Scientist: The target is Gp1, with this sequence: MSAETRIDTVQLAGMLPHDPTFREWVAIFTPHIETVTEAQAAQFIRLVCEIESRAELATNQEAARRFHTILRRTFVAWRDARHRRR

The starting nanobody, numbered sequentially rather than by an antibody scheme, is: EVQLVESGGGLVQAGGSLRLFCAASGFTLSSYYVAWLRQAPGKRREWVAYIGRLGTAYYADSVRDRFTISRDNAKNTVSLQMNSLKPEDTAIYFCAAGDPSNSLSGFRVDSYIHWGQGTQVTVSS

In silico complex, binder last:
């Protein structure tokens, strides 16, 4: 198992809303908001993962799977493709 | 025929409450993300709340703590409870259904596949 797969899902879900690059990615999906705030990015994670609290990612296996497959993997792919285009 | 129909709009005094309903016919709403959006006179349409298939809700900051979105899958409806209404909440309110099966495209506002016709909410001071 790689070091990246040992990262605590709850910790990562707590960190992402503070990352301005992540908020930029979220804004692609919320065009009626002028600026995505940290709170709005946290709400987006809860909606996509179908949870009320990001702490649920520690105990809800389906929510954790949605976080990694829908949010993390997609965001990282978008960020990496954007980096390569620079 | 596939339709979404909003109801429950009306005139209310500031501080009052209204409950909006979004009823689907011709399709099963429980398989869809559902949003409420609003459009005030002279302004762009803005979304105010989303609800996922399992009931997880997402709110615009302007309505958080005052509005509650919920779904009743047995009745094939989604509702928006609006409390502590302000004149700034005056708008035409729309419901829209997006298909979450295409991961993130279902969260894009321009990807909603069914729209209602709107219901007017007017909040007097």
């Amino acid at each position: 198992m790689s070091a990246e797969t040992r990262i605590d899902t709850v910790q990562l879900a707590g960190m992402l809303p503070h990352d301005p690059t992540f908020r930029e990615w979220v804004a692609i999906f919320t065009p009626h908001i002028e600026t995505v705030t940290e709170a709005q990015a946290a709400q987006f994670i809860r909606l996509v993962c179908e949870i009320e609290s990001r702490a649920e990612l520690a105990t809800n296996q389906e929510a954790a799977r949605r976080f990694h497959t829908i949010l993390r993997r997609t965001f990282v792919a978008w960020r990496d493709a954007r980096h390569r285009r620079r | 025929e596939v339709q979404l129909v909003e109801s429950g709009g009306g005139l209310v005094q500031a501080g009052g409450s209204l409950r909006l309903f979004c009823a689907a016919s011709g399709f099963t709403l429980s398989s869809y993300y559902v949003a409420w959006l609003r459009q005030a006179p002279g302004k762009r349409r803005e979304w105010v709340a989303y609800i996922g298939r399992l009931g997880t809700a997402y709110y615009a900051d302007s309505v958080r703590d005052r509005f509650t979105i919920s779904r009743d899958n047995a009745k094939n409806t989604v509702s928006l409870q609006m409390n502590s209404l302000k004149p700034e909440d005056t708008a035409i309110y729309f419901c829209a259904a997006g298909d979450p099966s295409n991961s993130l495209s279902g969260f894009r506002v321009d990807s909603y596949i069914h729209w209602g016709q709107g219901t007017q909410v007017t909040v007097s001071s």

All the structures and binding outcomes we discuss are computed predictions, not measurements.

Binder G52, in CDR2, only grazes target L47. Is G52L likely to harm binding?

Colleague: Yes, it is predicted to be harmful, and no reliable binding arrangement emerges. There may be too little room for a leucine side chain against the target helix, so glycine stays.

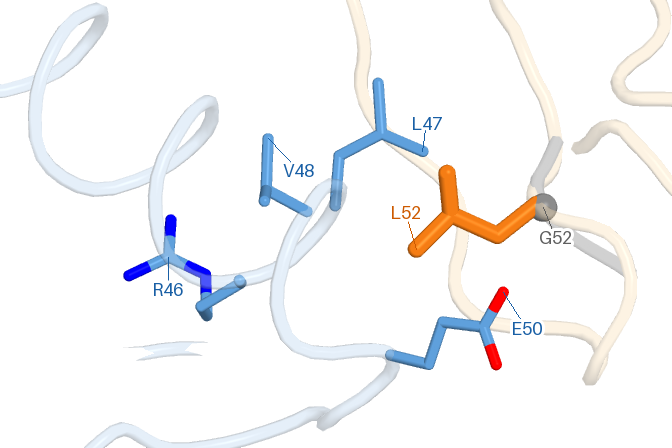
G52L overlaid on the earlier pose near target R46, L47, V48 and E50, with the old side chain gray, the new one orange and target residues blue. Throughout, dashed lines are the polar contacts of just the one model drawn; only those that persist from model to model count as bonds in the text.

Scientist: Binder Y58, in CDR2, rests against target Q40, Q43 and F44 and hydrogen-bonds to the Q40 backbone. What's the verdict on Y58N?

Colleague: Unfavorable: weaker predicted binding. The variant cannot be placed on the target with confidence. A small, polar asparagine probably covers this helical surface poorly.

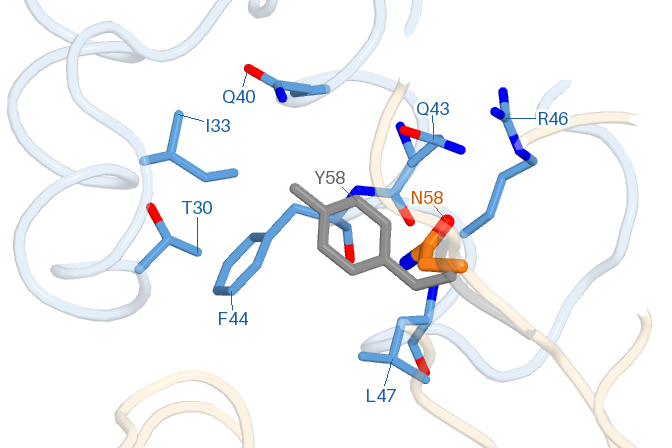
Y58N overlaid on the earlier pose near target Q40, Q43 and F44.

Scientist: In CDR3, binder F107 lies against target F44 and L47. If F107Q were built, would it beat the best design so far?

Colleague: Probably not; it is predicted to fall short, with no well-defined complex. Those target residues are hydrophobic, and burying glutamine's polar amide against them is likely costly.

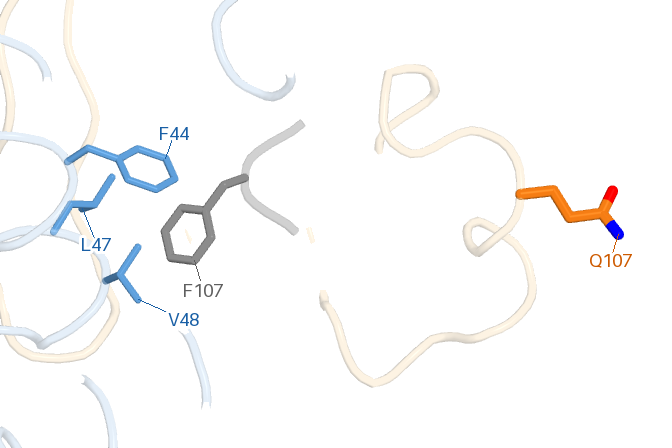
F107Q overlaid on the earlier pose near target F44, L47 and V48.

Scientist: Binder S103, also in CDR3, has no consistent contact with the target. What's the predicted effect of S103P?

Colleague: Neutral. Proline just brushes target V48 and R66, apparently too lightly to matter. The starting design remains the best so far.

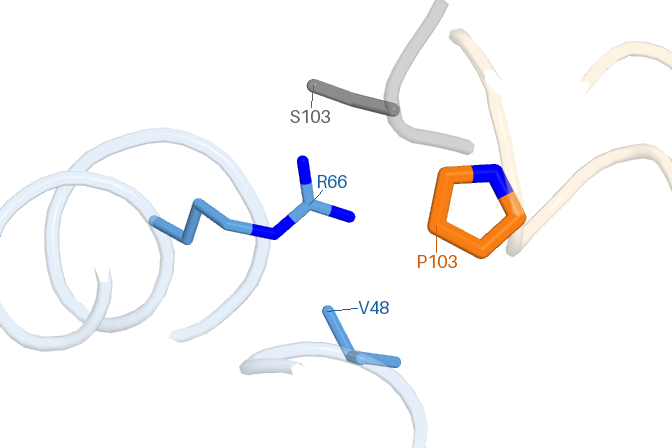
S103P near target V48 and R66, with the earlier binder overlaid on the new pose.

Scientist: Binder L54, in CDR2, leans on target E50. Could you say whether L54Y is favorable?

Colleague: It is predicted to be neither favorable nor harmful. Tyrosine also meets E50. Binder L104 gains contact with target V48, while binder Y58 loses its hydrogen bond to target Q40 and binder F107 loses target F44. These shifts may cancel, and leucine stays.

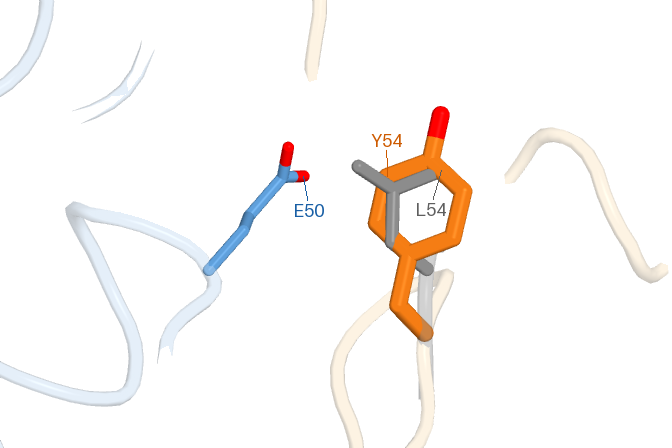
L54Y beside target E50.

Scientist: Say we engineer F107L into the binder, replacing the ring that meets target F44 and L47. Gain, loss or no real change?

Colleague: A predicted gain, so F107L is carried forward. Leucine keeps those contacts. Binder Y33 and Y50 gain hydrogen bonds to the backbones of target V48 and F29, respectively, and binder L104 reaches V48, though binder W47 loses target H32. Taken with the glutamine result, this suggests the site needs a hydrophobic side chain, and a smaller one may let its neighbors settle better.

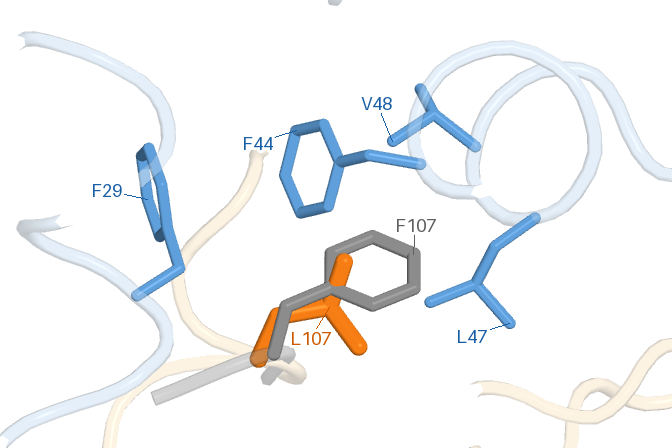
F107L among target F29, F44, L47 and V48.

Scientist: Binder Y33, in CDR1, now hydrogen-bonds to target R66 and the backbones of target L47 and V48. Is Y33S likely to be harmful?

Colleague: Yes, predicted binding is far weaker, and no dependable pose emerges. Serine retains a hydroxyl, but probably cannot reach as far or fill the space left by the ring.

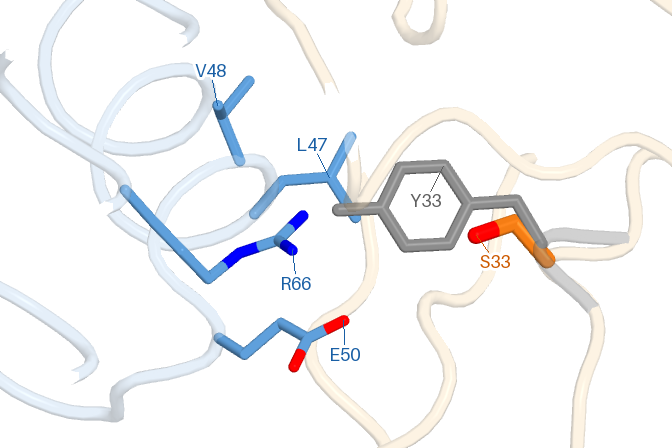
Y33S overlaid on the earlier pose near target L47, V48, E50 and R66.

Scientist: Binder Y59, in CDR2, makes only glancing contact with target Q40. What's the verdict on Y59W?

Colleague: Indifferent: no real change in predicted binding, so it is not kept. Tryptophan also just skims Q40, and binder D61 loses a hydrogen bond to that residue. The position seems too peripheral for a larger ring to help.

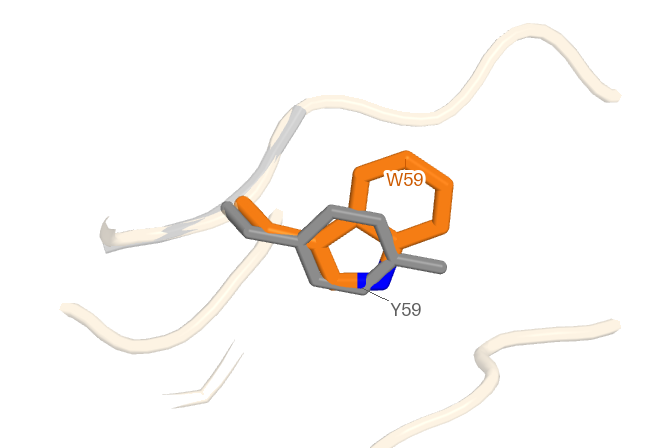
Y59W, with no target residue close enough to be drawn.

Scientist: Binder Y58 now sits against target T30, Q40, Q43, F44 and L47. Assuming Y58L were built, would it beat the best design so far?

Colleague: Most likely, yes, and by a wide predicted margin, so Y58L joins F107L. Leucine retains target Q40, Q43 and F44. Binder W47, in the framework, gains packing against target P31 and H32, as does binder R53 against target E50. The hydrogen bonds from binder Y33 to target V48 and from binder D61 to target Q40 disappear. A more compact hydrophobic side chain may let the framework lie closer to the target's loop.

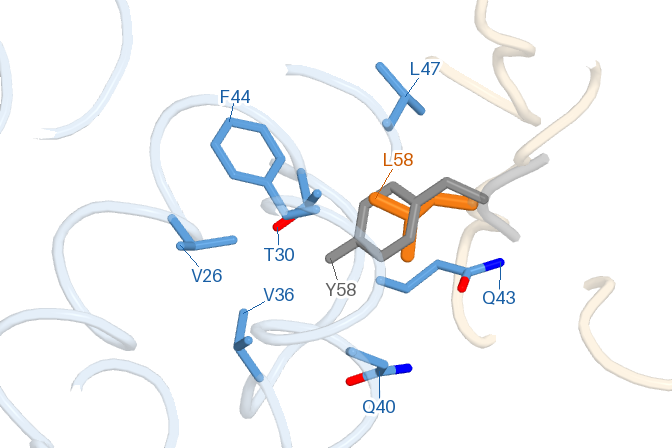
Y58L among target T30, Q40, Q43, F44 and L47.

Scientist: With binder L58 resting on target Q40, Q43 and F44, what's the predicted effect of L58V?

Colleague: Strongly negative. The variant has no convincing placement on the target. Valine is hydrophobic too, but it is shorter and branches next to the backbone, so leucine's reach and shape probably matter.

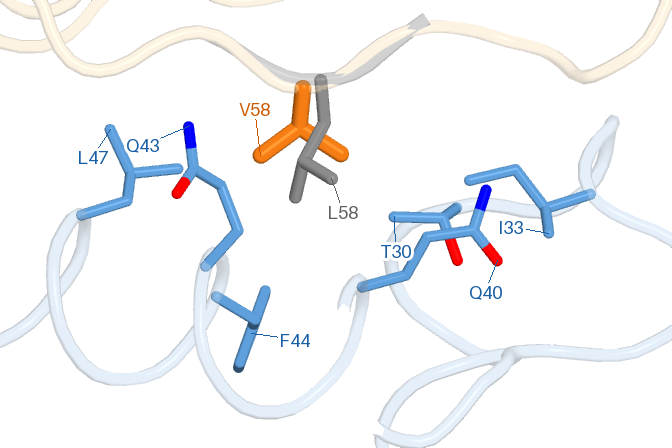
L58V near target Q40, Q43 and F44.

Scientist: Binder L104, in CDR3, nestles among target W25, F29, V48, I70 and T74. Could you say whether L104R is favorable?

Colleague: It is predicted to be very unfavorable, leaving no reliable complex. This pocket is largely nonpolar, and arginine would presumably bury a charge there without a partner.

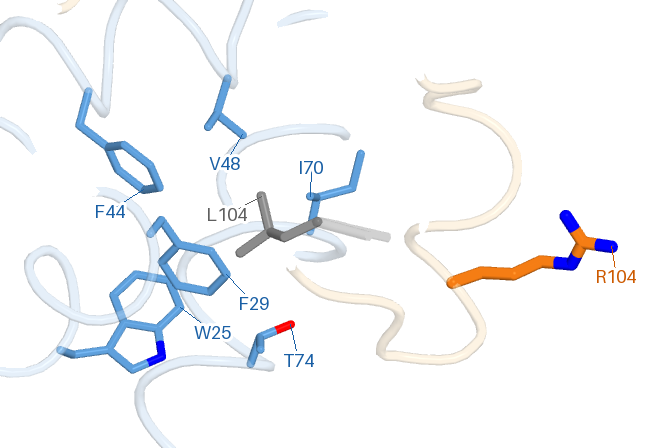
L104R overlaid on the earlier pose among target W25, F29, F44, V48, I70 and T74.

Scientist: Binder Y33 contacts target L47 and hydrogen-bonds to target R66. Binder Y59 grazes target I33, and binder R108, in CDR3, lies on target F29. Say we introduce Y33F+Y59R+R108N. Gain, loss or no real change?

Colleague: A large predicted loss. F33 rests against target E50 and has no hydroxyl to offer R66, R59 still only grazes I33, and N108 has no lasting target contact. The changes at binder positions 33 and 108 are plausible causes, but their effects cannot be separated.

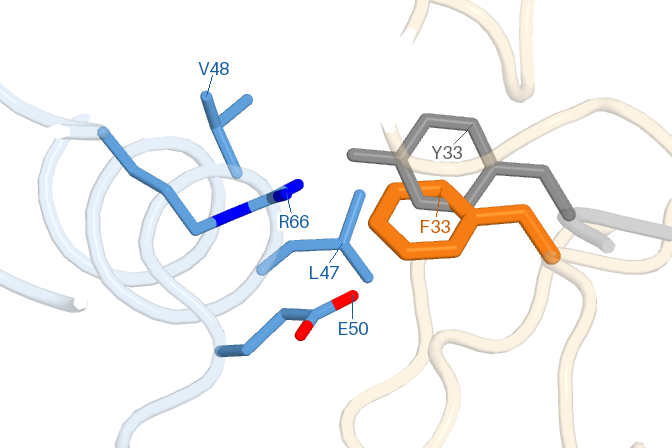
Y33F near target L47, V48, E50 and R66.

Scientist: Binder L54 meets target E50. In CDR3, binder P100 lightly touches target R66 and I70, and binder N102 skims target R65 and I70. Is L54G+P100L+N102T likely to be harmful?

Colleague: Yes, it is predicted to bind far worse. G54 hardly reaches E50, L100 presses against target L47 and V48, and T102 makes no consistent contact. Binder L58, S101 and L107 gain target L47, I70 and W78, respectively. However, binder Y33 and Y50 lose L47, and Y33 loses its bond to R66. L100 may displace those tyrosines, though no single substitution can be blamed. New contacts alone do not make a better design.

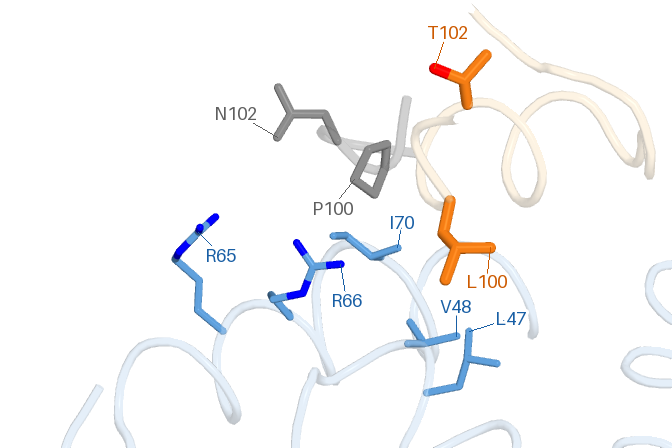
P100L+N102T near target L47, V48, R65, R66 and I70.

Scientist: In CDR2, binder L54 rests on target E50, and binder T56 on target Q43 and L47. Binder S103 now brushes target I70. Would L54K+T56A+S103V beat the best design so far?

Colleague: Most likely, yes. Predicted binding improves, and all three are carried forward. K54 lies along target E50 and I51, A56 against target R46 and L47, and V103 against target V48. Binder L104 gains target F44, and binder R108 gains target I28. Lysine may suit the acidic loop and valine the nonpolar helix surface, but the credit cannot be divided. Binder Y33 and Y50 lose L47 here too, and Y33 its bond to target R66, so those contacts appear dispensable.

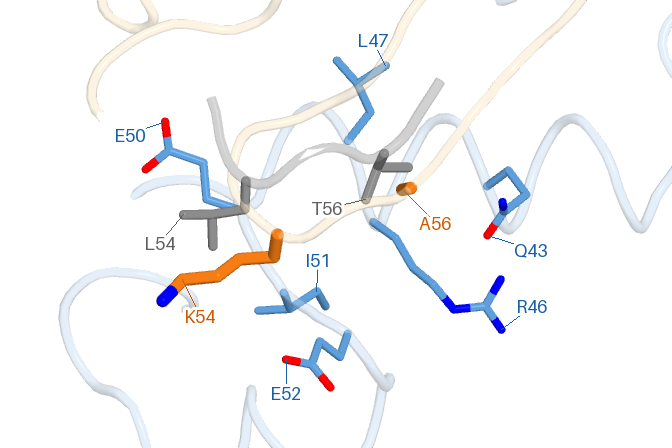
L54K+T56A near target Q43, R46, L47, E50, I51 and E52.

Scientist: With binder K54 against target E50 and I51, what's the verdict on K54R?

Colleague: Indifferent: predicted binding is about the same, so lysine stays. Arginine keeps those contacts, reaches target E52 and forms salt bridges with target E52 and E56. The contacts do not explain why this brings no gain.

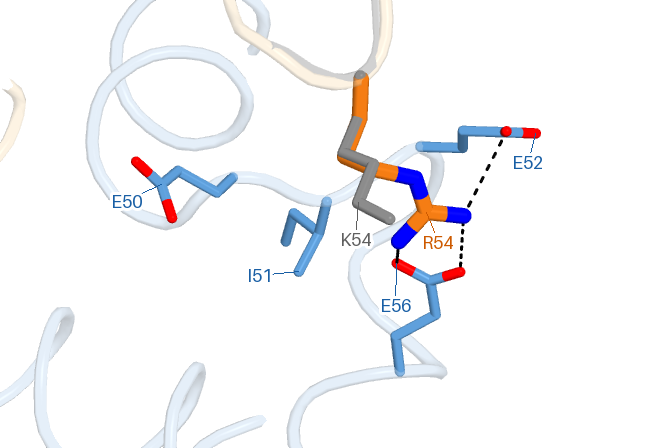
K54R near target E50, I51, E52 and E56.

Scientist: Binder L58 sits on target Q40, Q43 and F44, binder Y59 grazes target I33, and the backbone of binder P100 hydrogen-bonds to target R66. Say we make L58R+Y59M+P100K. Gain, loss or no real change?

Colleague: A large predicted loss, with no trustworthy pose from which to read contacts. Position 58 is sensitive in other variants, which makes a charge there suspect, but the other substitutions may contribute.

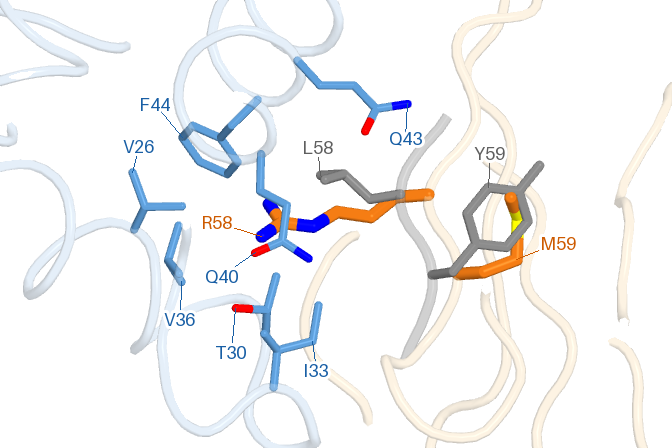
L58R+Y59M near target T30, I33, Q40, Q43 and F44.

Scientist: Which design is best overall?

Colleague: The one carrying L54K+T56A+Y58L+S103V+F107L. It has a confidently modelled interface and is predicted to bind far better than the start: EVQLVESGGGLVQAGGSLRLFCAASGFTLSSYYVAWLRQAPGKRREWVAYIGRKGAALYADSVRDRFTISRDNAKNTVSLQMNSLKPEDTAIYFCAAGDPSNVLSGLRVDSYIHWGQGTQVTVSS

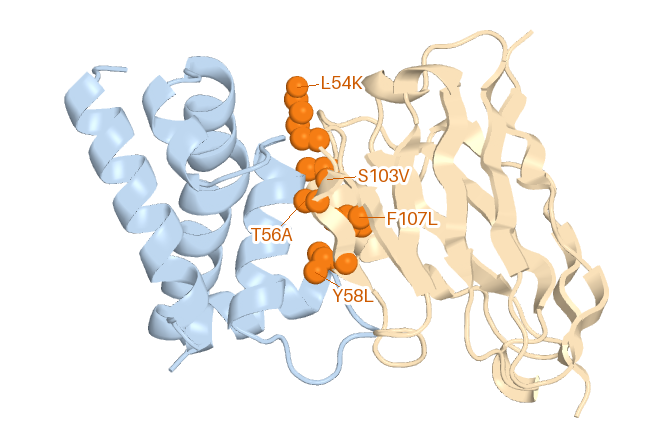
The whole final complex, with the target pale blue, the binder pale orange and side chains that differ from the start as orange spheres.

Scientist: What does this target want from a binder?

Colleague: The predictions favor well-fitted hydrophobic side chains against its helices. Leucine is preferred at binder position 58, facing target Q40, Q43 and F44; at 104, in the pocket of target W25, F29, F44, I70 and T74; and at 107, which ends up against target F29. At both 58 and 107, it beats the original aromatic residue.

Around that core, binder W47 covers the target loop from T30 to I33, binder R53 forms a salt bridge with target E50, and binder R108 lies on target I28 and F29. Binder K54, A56 and V103 are favored as a set. Position 54 accepts several large side chains, and 59 takes tyrosine or tryptophan.

The predictions favor keeping binder G52, and also Y33, although the final contacts do not explain that tyrosine's value. They disfavor bulk at 52, serine at 33, asparagine or valine at 58, arginine at 104 and glutamine at 107.